Engineer: The target is a bacterial transcription regulator TrmB N-terminal domain-containing protein.

Target sequence: MNLESNTRTMDQRIFGMGLPVETVSLYLLCCGLSDSGAAISKTHLLGIWNSSEDELIRGLETLEDRNILARAVSDTEADPAYQLTDPKQWQV

Starting minibinder: GSEEEEEEKEELIEMLERFADALRKASKGEMSKEEVRELLRELREKYGDRSSKLRRYIEAMENLFEEYPDDLEKLAKYFPFNFIKLLRQQ

In silico complex, binder last:
């Protein structure tokens, strides 16, 4: 059992939200970063993302708009950072 | 991490590599969708009870494959490759 506050990675509800495959894949990658204890930041994601920075930014914006990701307190304008949210708060 | 965490990481990389290879072949018509399902069943049998983390990744692979049947090229591009790169950089 994960001791974190009921937020679980790779929640299956992501597949029912009508998101494109690249955006769902980005969510899962963020889950992978969280599982490894790494910050979910644009810098970390750019180091592993297999497509354009534009596509990454759009995917992050979509996940933020749906409340799947929220900006982290340690976020900077130059290197945005995020936290995974409770799936109960996601906007369909 | 621990020896168990390192073994789990290696098992996850193996699973992702097999899935990536299957997706690439299926996108080219070299492997049928049923053959990909057979691979996923093998992965679940081999790894599905080893840890909750491995099971979650297997379930994610199953859902991606079944929910995006017309996007195999994108799926191969985005999901397993990015994860393998992530895991190998740790």
């Amino acid at each position: 059992m994960n001791l974190e506050s009921n937020t679980r990675t790779m929640d299956q509800r992501i597949f029912g939200m009508g998101l494109p495959v690249e955006t769902v894949s980005l969510y899962l990658l963020c889950c992978g970063l969280s599982d490894s204890g790494a910050a979910i930041s644009k810098t970390h994601l750019l180091g592993i993302w297999n497509s354009s920075e534009d596509e990454l930014i759009r995917g992050l914006e979509t996940l933020e708009d749906r409340n799947i990701l929220a900006r982290a307190v340690s976020d900077t304008e130059a290197d945005p950072a995020y936290q995974l949210t409770d799936p109960k708060q996601w906007q369909v | 991490g621990s020896e168990e965490e390192e073994e789990e990481k290696e098992e996850l990389i193996e699973m992702l590599e097999r899935f990536a290879d299957a997706l690439r072949k299926a996108s080219k018509g070299e492997m049928s969708k049923e053959e990909v399902r057979e691979l996923l069943r093998e992965l679940r049998e081999k790894y599905g009870d080893r840890s909750s983390k491995l099971r979650r990744y297997i379930e994610a692979m199953e859902n991606l494959f079944e929910e995006y049947p017309d996007d195999l090229e994108k799926l191969a591009k985005y999901f397993p490759f990015n994860f393998i790169k992530l895991l190998r950089q740790q």

Analyst: All structures and binding outcomes here are computed predictions, not laboratory measurements.

Engineer: What does K53R in the binder's third helix do?

Analyst: It ranks about the same, so the starting design stays. Lysine only grazes target D35, and arginine finds no steady partner.

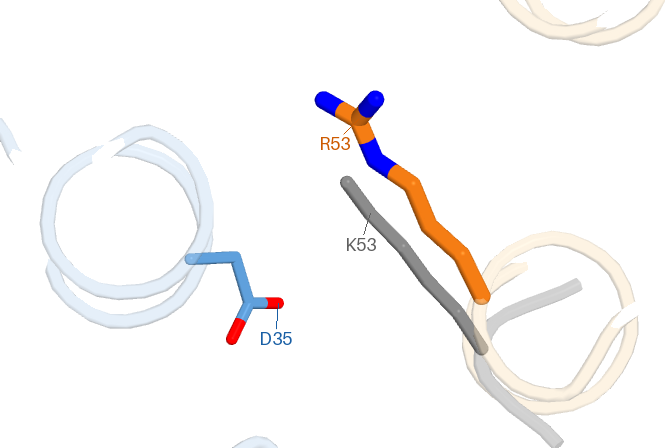
K53R near target D35, with the old side chain gray, the new one orange and target residues blue. Only one of the repeated predictions is pictured each time, with dashes for its possible hydrogen bonds; the text counts only contacts that most of the models share.

Engineer: And F79T, in the fourth helix?

Analyst: It is predicted to be tolerated, without gain, and isn't kept. The ring's contact with target L28 gives way to a hydrogen bond with target S25, which may compensate.

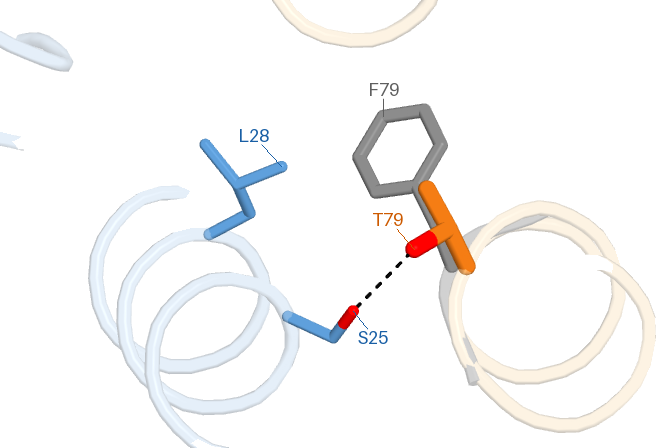
F79T with target S25 and L28.

Engineer: What about E59D with K74P?

Analyst: The pair ranks worse and is dropped. Either acid at 59 only brushes target Q12. Proline loses lysine's packing against target V21 and its salt bridge to target E22, and might disturb the fourth helix.

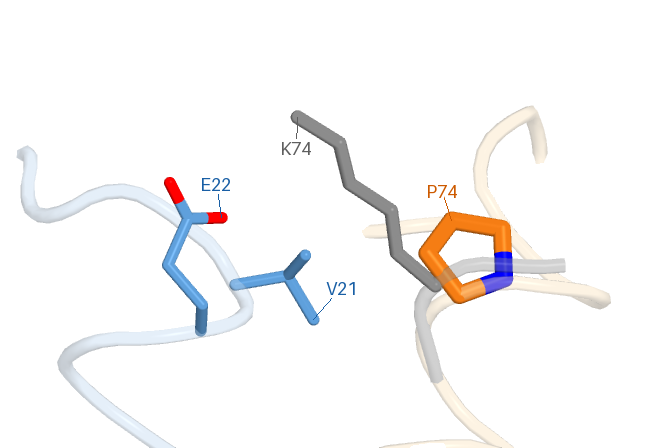
K74P with target V21 and E22.

Engineer: And K74E with F81I?

Analyst: This is predicted to strengthen binding and becomes the best design so far. Glutamate also gives up the salt bridge, so that link appears dispensable. Isoleucine keeps phenylalanine's contact with target N50, while binder Y78 and N82 gain packing against target S25 and W49, respectively. Neither change can take sole credit.

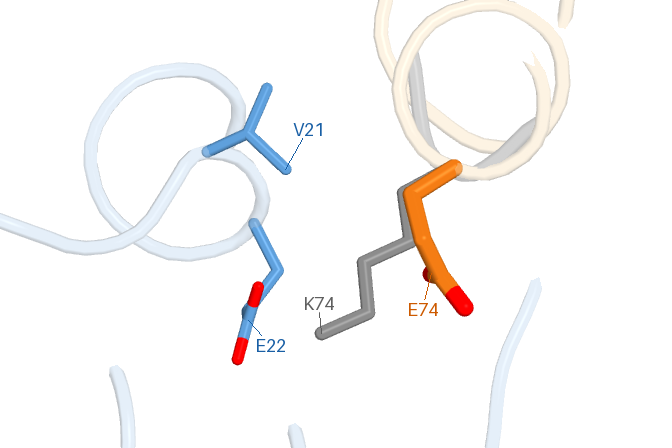
K74E with target V21 and E22.

Engineer: How do N63G and D71Q fare?

Analyst: They rank level with the best design so far, which stands. Glycine gives up a hydrogen bond to target Q12 and most contact with target F15. Loop position 71 skims target V21 either way.

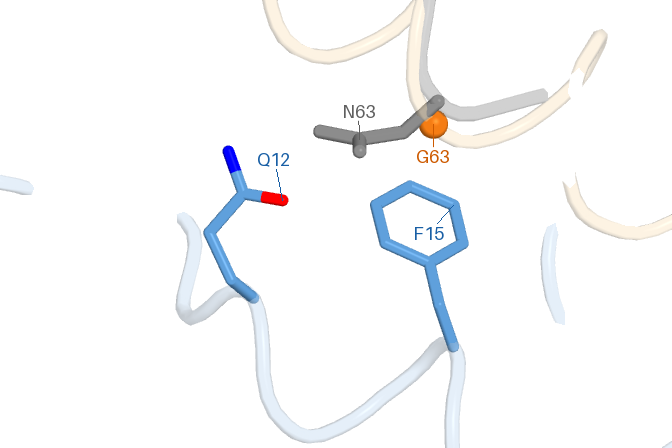
N63G with target Q12 and F15.

Engineer: What about Y68V with F79E?

Analyst: They are expected to hurt badly and are discarded. Tyrosine, in a loop, hydrogen-bonds to target L19's backbone and covers target P20, V21 and V24; valine reaches only V21. Glutamate trades target L28 for S25, bringing charge near a hydrophobic patch. Either change could be responsible.

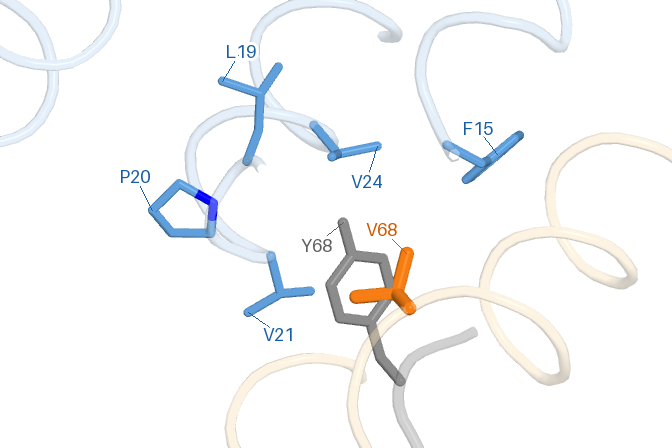
Y68V with target F15, L19, P20, V21 and V24.

Engineer: And F79L alone?

Analyst: It ranks far lower and isn't kept. Leucine still meets target L28, but binder N82, F83 and L86 lose contact with target W49, M10 and L29, respectively. Perhaps it shifts how the helix sits. Lost aromaticity alone can't explain this, since threonine is tolerated in the starting design.

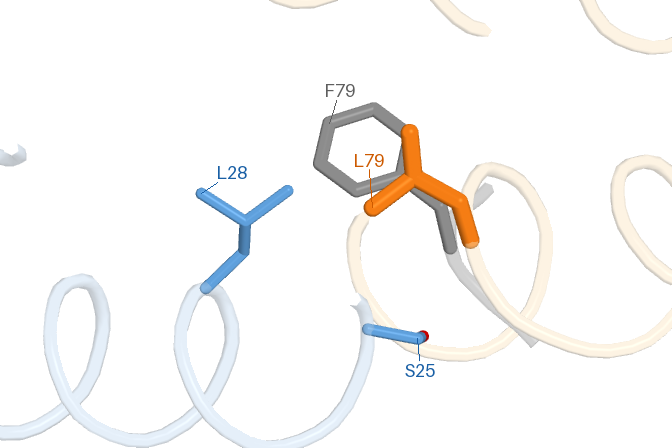
F79L with target S25 and L28.

Engineer: What happens with Y68K and F79V?

Analyst: Predicted binding weakens sharply, so both go. Lysine retains the hydrogen bond to target L19 and contact with V21, but loses P20 and V24. Valine touches target S25 and L28. The tyrosine ring may matter, though position 79 could also account for the drop.

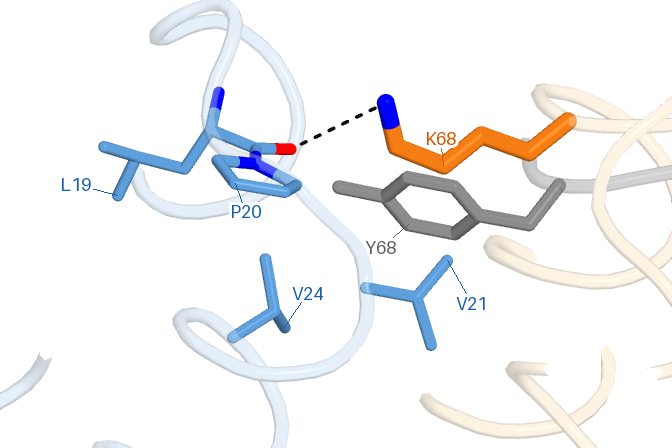
Y68K with target L19, P20, V21 and V24.

Engineer: And E67K with E74K?

Analyst: The ranking holds steady, and neither is adopted. Position 67 stays at the fringe of target F15. Lysine 74 recovers its packing against target V21 and salt bridge to E22, again suggesting these add little.

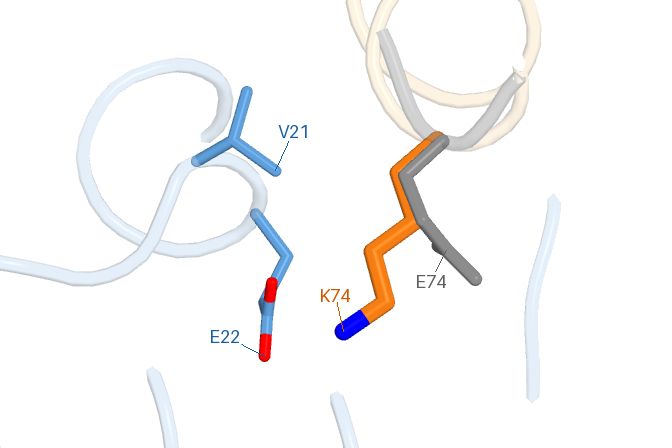
E74K with target V21 and E22.

Engineer: What about D71Q with L75I?

Analyst: They are expected to help, and this becomes the best design so far. Neither new residue does more than graze target V21, although leucine rested against it. Elsewhere, binder K53 and Y57 engage target D35 and binder A60 meets target F15, while I81 loses target N50. The benefit may come from an indirect shift toward the third helix.

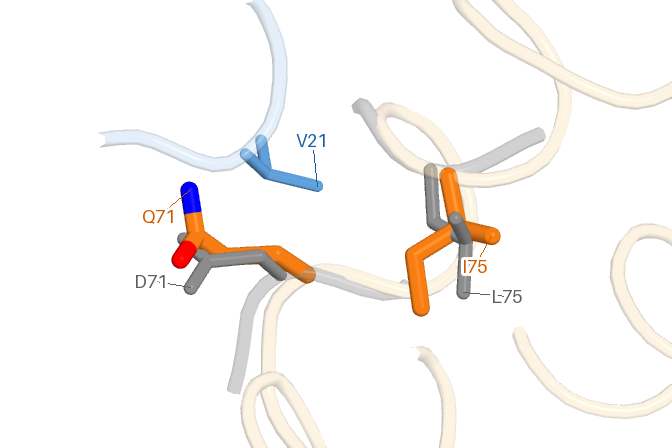
L75I and D71Q with target V21.

Engineer: And N63G alone?

Analyst: It is predicted to be tolerated, with no advantage, so asparagine stays. The hydrogen bond to target Q12 goes and contact with target F15 fades, but binder E67 now meets F15, possibly compensating.

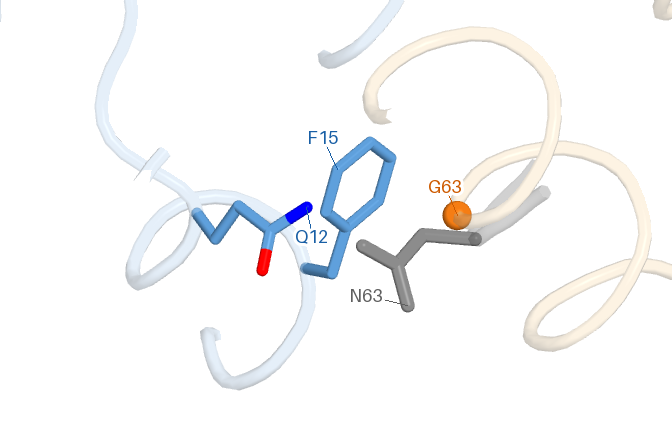
N63G with target Q12 and F15.

Engineer: How about K77M with Q90R?

Analyst: That combination ranks lower and is dropped. Methionine lies against target N50, but the backbone hydrogen bond from 77 disappears, as does binder N82's bond to N50. Arginine at the binder's tip loses target S36. Either site could contribute.

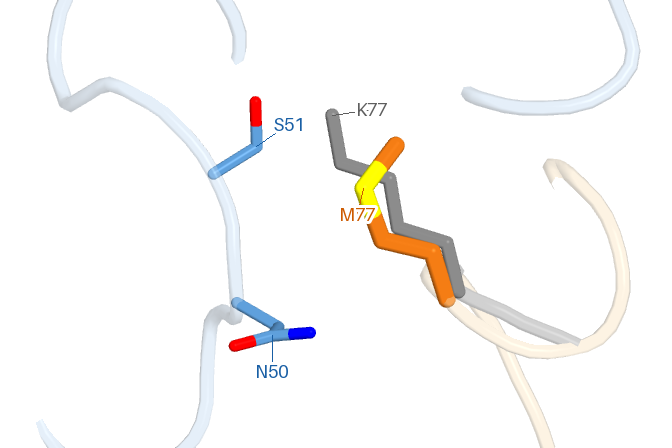
K77M with target N50 and S51.

Engineer: And R56L with N63Q?

Analyst: They are predicted to weaken binding and aren't kept. Arginine's long chain rests on target M10, which the shorter leucine hardly reaches. Glutamine keeps target F15 but loses the bond to Q12. Glycine loses that bond harmlessly, so suspicion leans toward 56. Binder K53 and Y57 also let go of target D35.

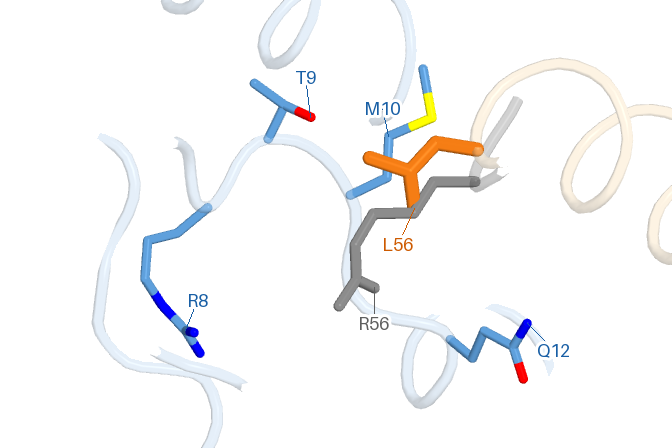
R56L with target R8, T9, M10 and Q12.

Engineer: What does Q89F do?

Analyst: It is predicted to be very damaging, so glutamine stays. The ring contacts target H44 and I48 but cannot replace glutamine's hydrogen bond to target G47's backbone. Binder K85 loses its own bond to G47, and N82 its bond to target N50. The bulk plausibly unsettles this polar edge.

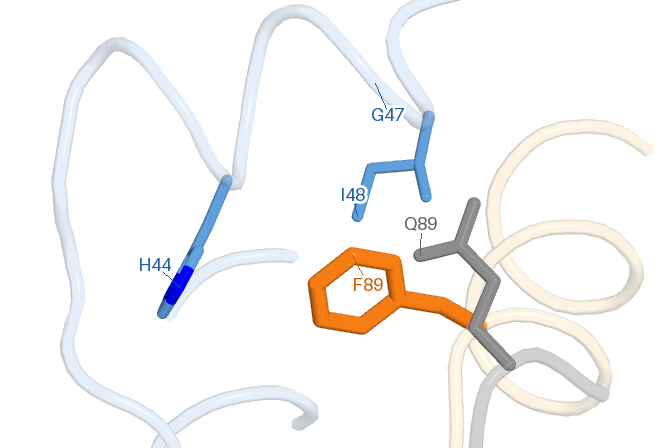
Q89F with target H44, G47 and I48.

Engineer: And K53V with N82T?

Analyst: The pair ranks worse and is set aside. Valine loses lysine's contact with target D35. Threonine keeps target L29 and gains I48, but gives up packing and hydrogen bonding with N50. Their effects can't be separated.

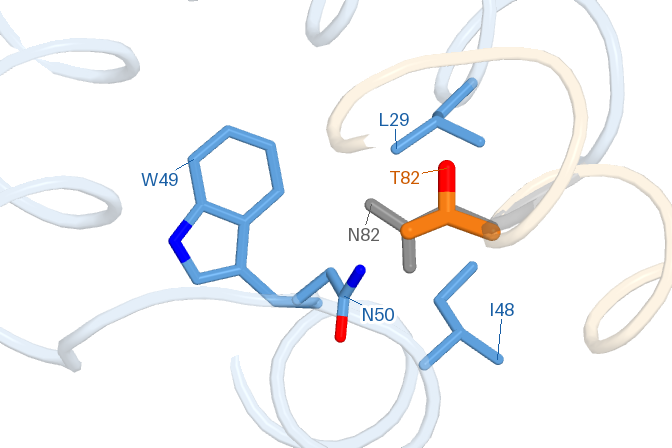
N82T with target L29, I48, W49 and N50.

Engineer: What about N63M with L86T?

Analyst: They rank about the same, leaving the best design so far in place. Methionine keeps target F15 without the bond to Q12. Threonine holds target L29, G32 and L33, loses I48, and gains a backbone hydrogen bond to S36, perhaps an even exchange.

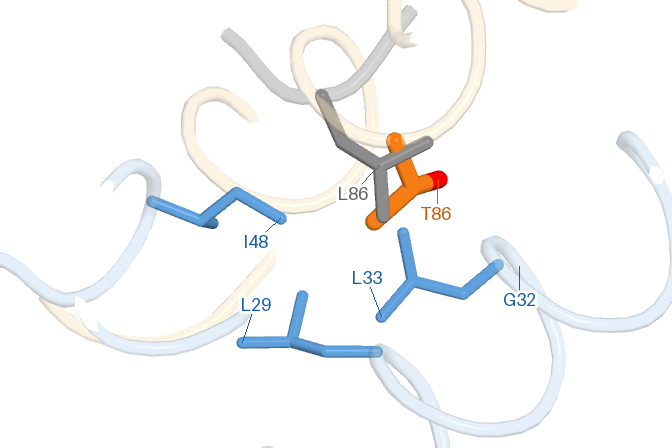
L86T with target L29, G32, L33 and I48.

Engineer: And K53W with F79L?

Analyst: They are expected to hurt severely and are discarded. Tryptophan adds target G32 to the D35 contact, and leucine adds S25 to L28. However, binder Y57 loses its bond to target D35, L64 loses target L28, and Y68 loses target P20. F79L already ranks far lower alone, so tryptophan needn't be the cause.

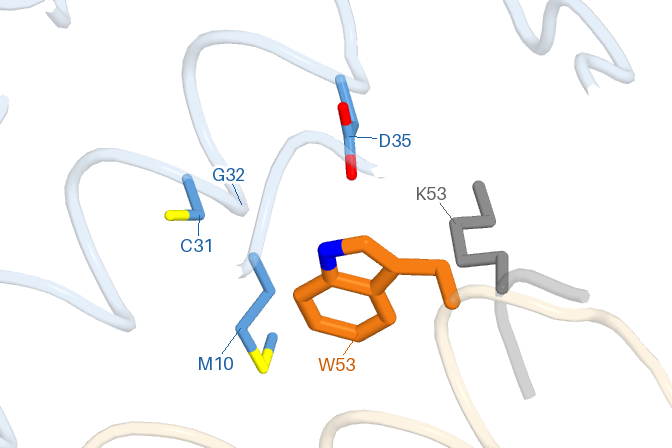
K53W with target M10, C31, G32 and D35.

Engineer: What does N82P do?

Analyst: It is predicted to be advantageous and is carried forward. Proline keeps target L29 and trades N50 for I48, while binder K77 settles against target N50 and S51. Threonine makes the same trade, so contacts alone don't explain the gain. Proline's rigid, nonpolar ring may suit this spot, or K53V may mask a benefit from threonine.

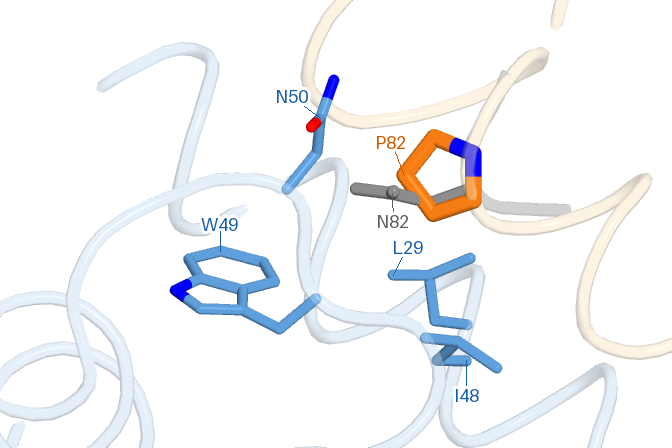
N82P with target L29, I48, W49 and N50.

Engineer: Which design is best overall?

Analyst: The one carrying D71Q, K74E, L75I, F81I and N82P. It ranks far higher than the start, with a confidently predicted interface.

Final sequence: GSEEEEEEKEELIEMLERFADALRKASKGEMSKEEVRELLRELREKYGDRSSKLRRYIEAMENLFEEYPDQLEEIAKYFPIPFIKLLRQQ

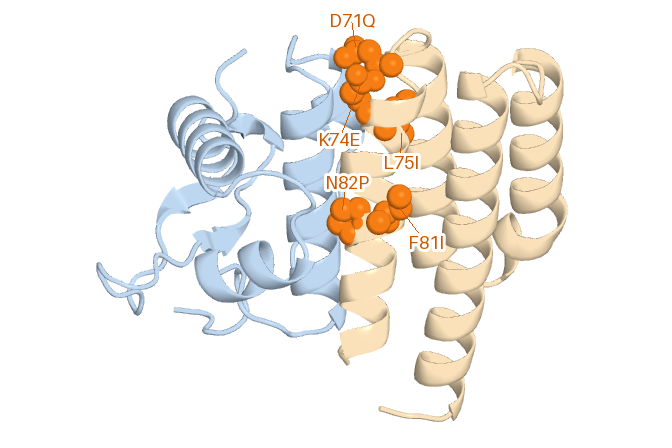
The final complex, with the target pale blue, the binder pale orange and side chains that differ from the start as orange spheres.

Engineer: So what does this target want from a binder?

Analyst: The predictions favor a hydrophobic center: binder A60, L64 and F79 against target L28, with P82, F83 and L86 covering target L29, G32, L33 and I48. Phenylalanine is the safest choice at 79 and proline the preferred one at 82, while 86 appears to accept threonine.

Around that center, they favor residues that combine packing with hydrogen bonding: Y68 at target L19 to V21, Y57 at target M10 and D35, Y78 at target W49 and E55, and K77 at target N50. Long side chains at 53 and 56 also look useful. Of these, 57 and 78 are never varied, and the case for the others rests on paired changes.

Position 63 is permissive, and a salt bridge from 74 seems unnecessary. The predictions argue against leucine at 79 and phenylalanine at 89 and, less certainly, against proline at 74 or replacing Y68.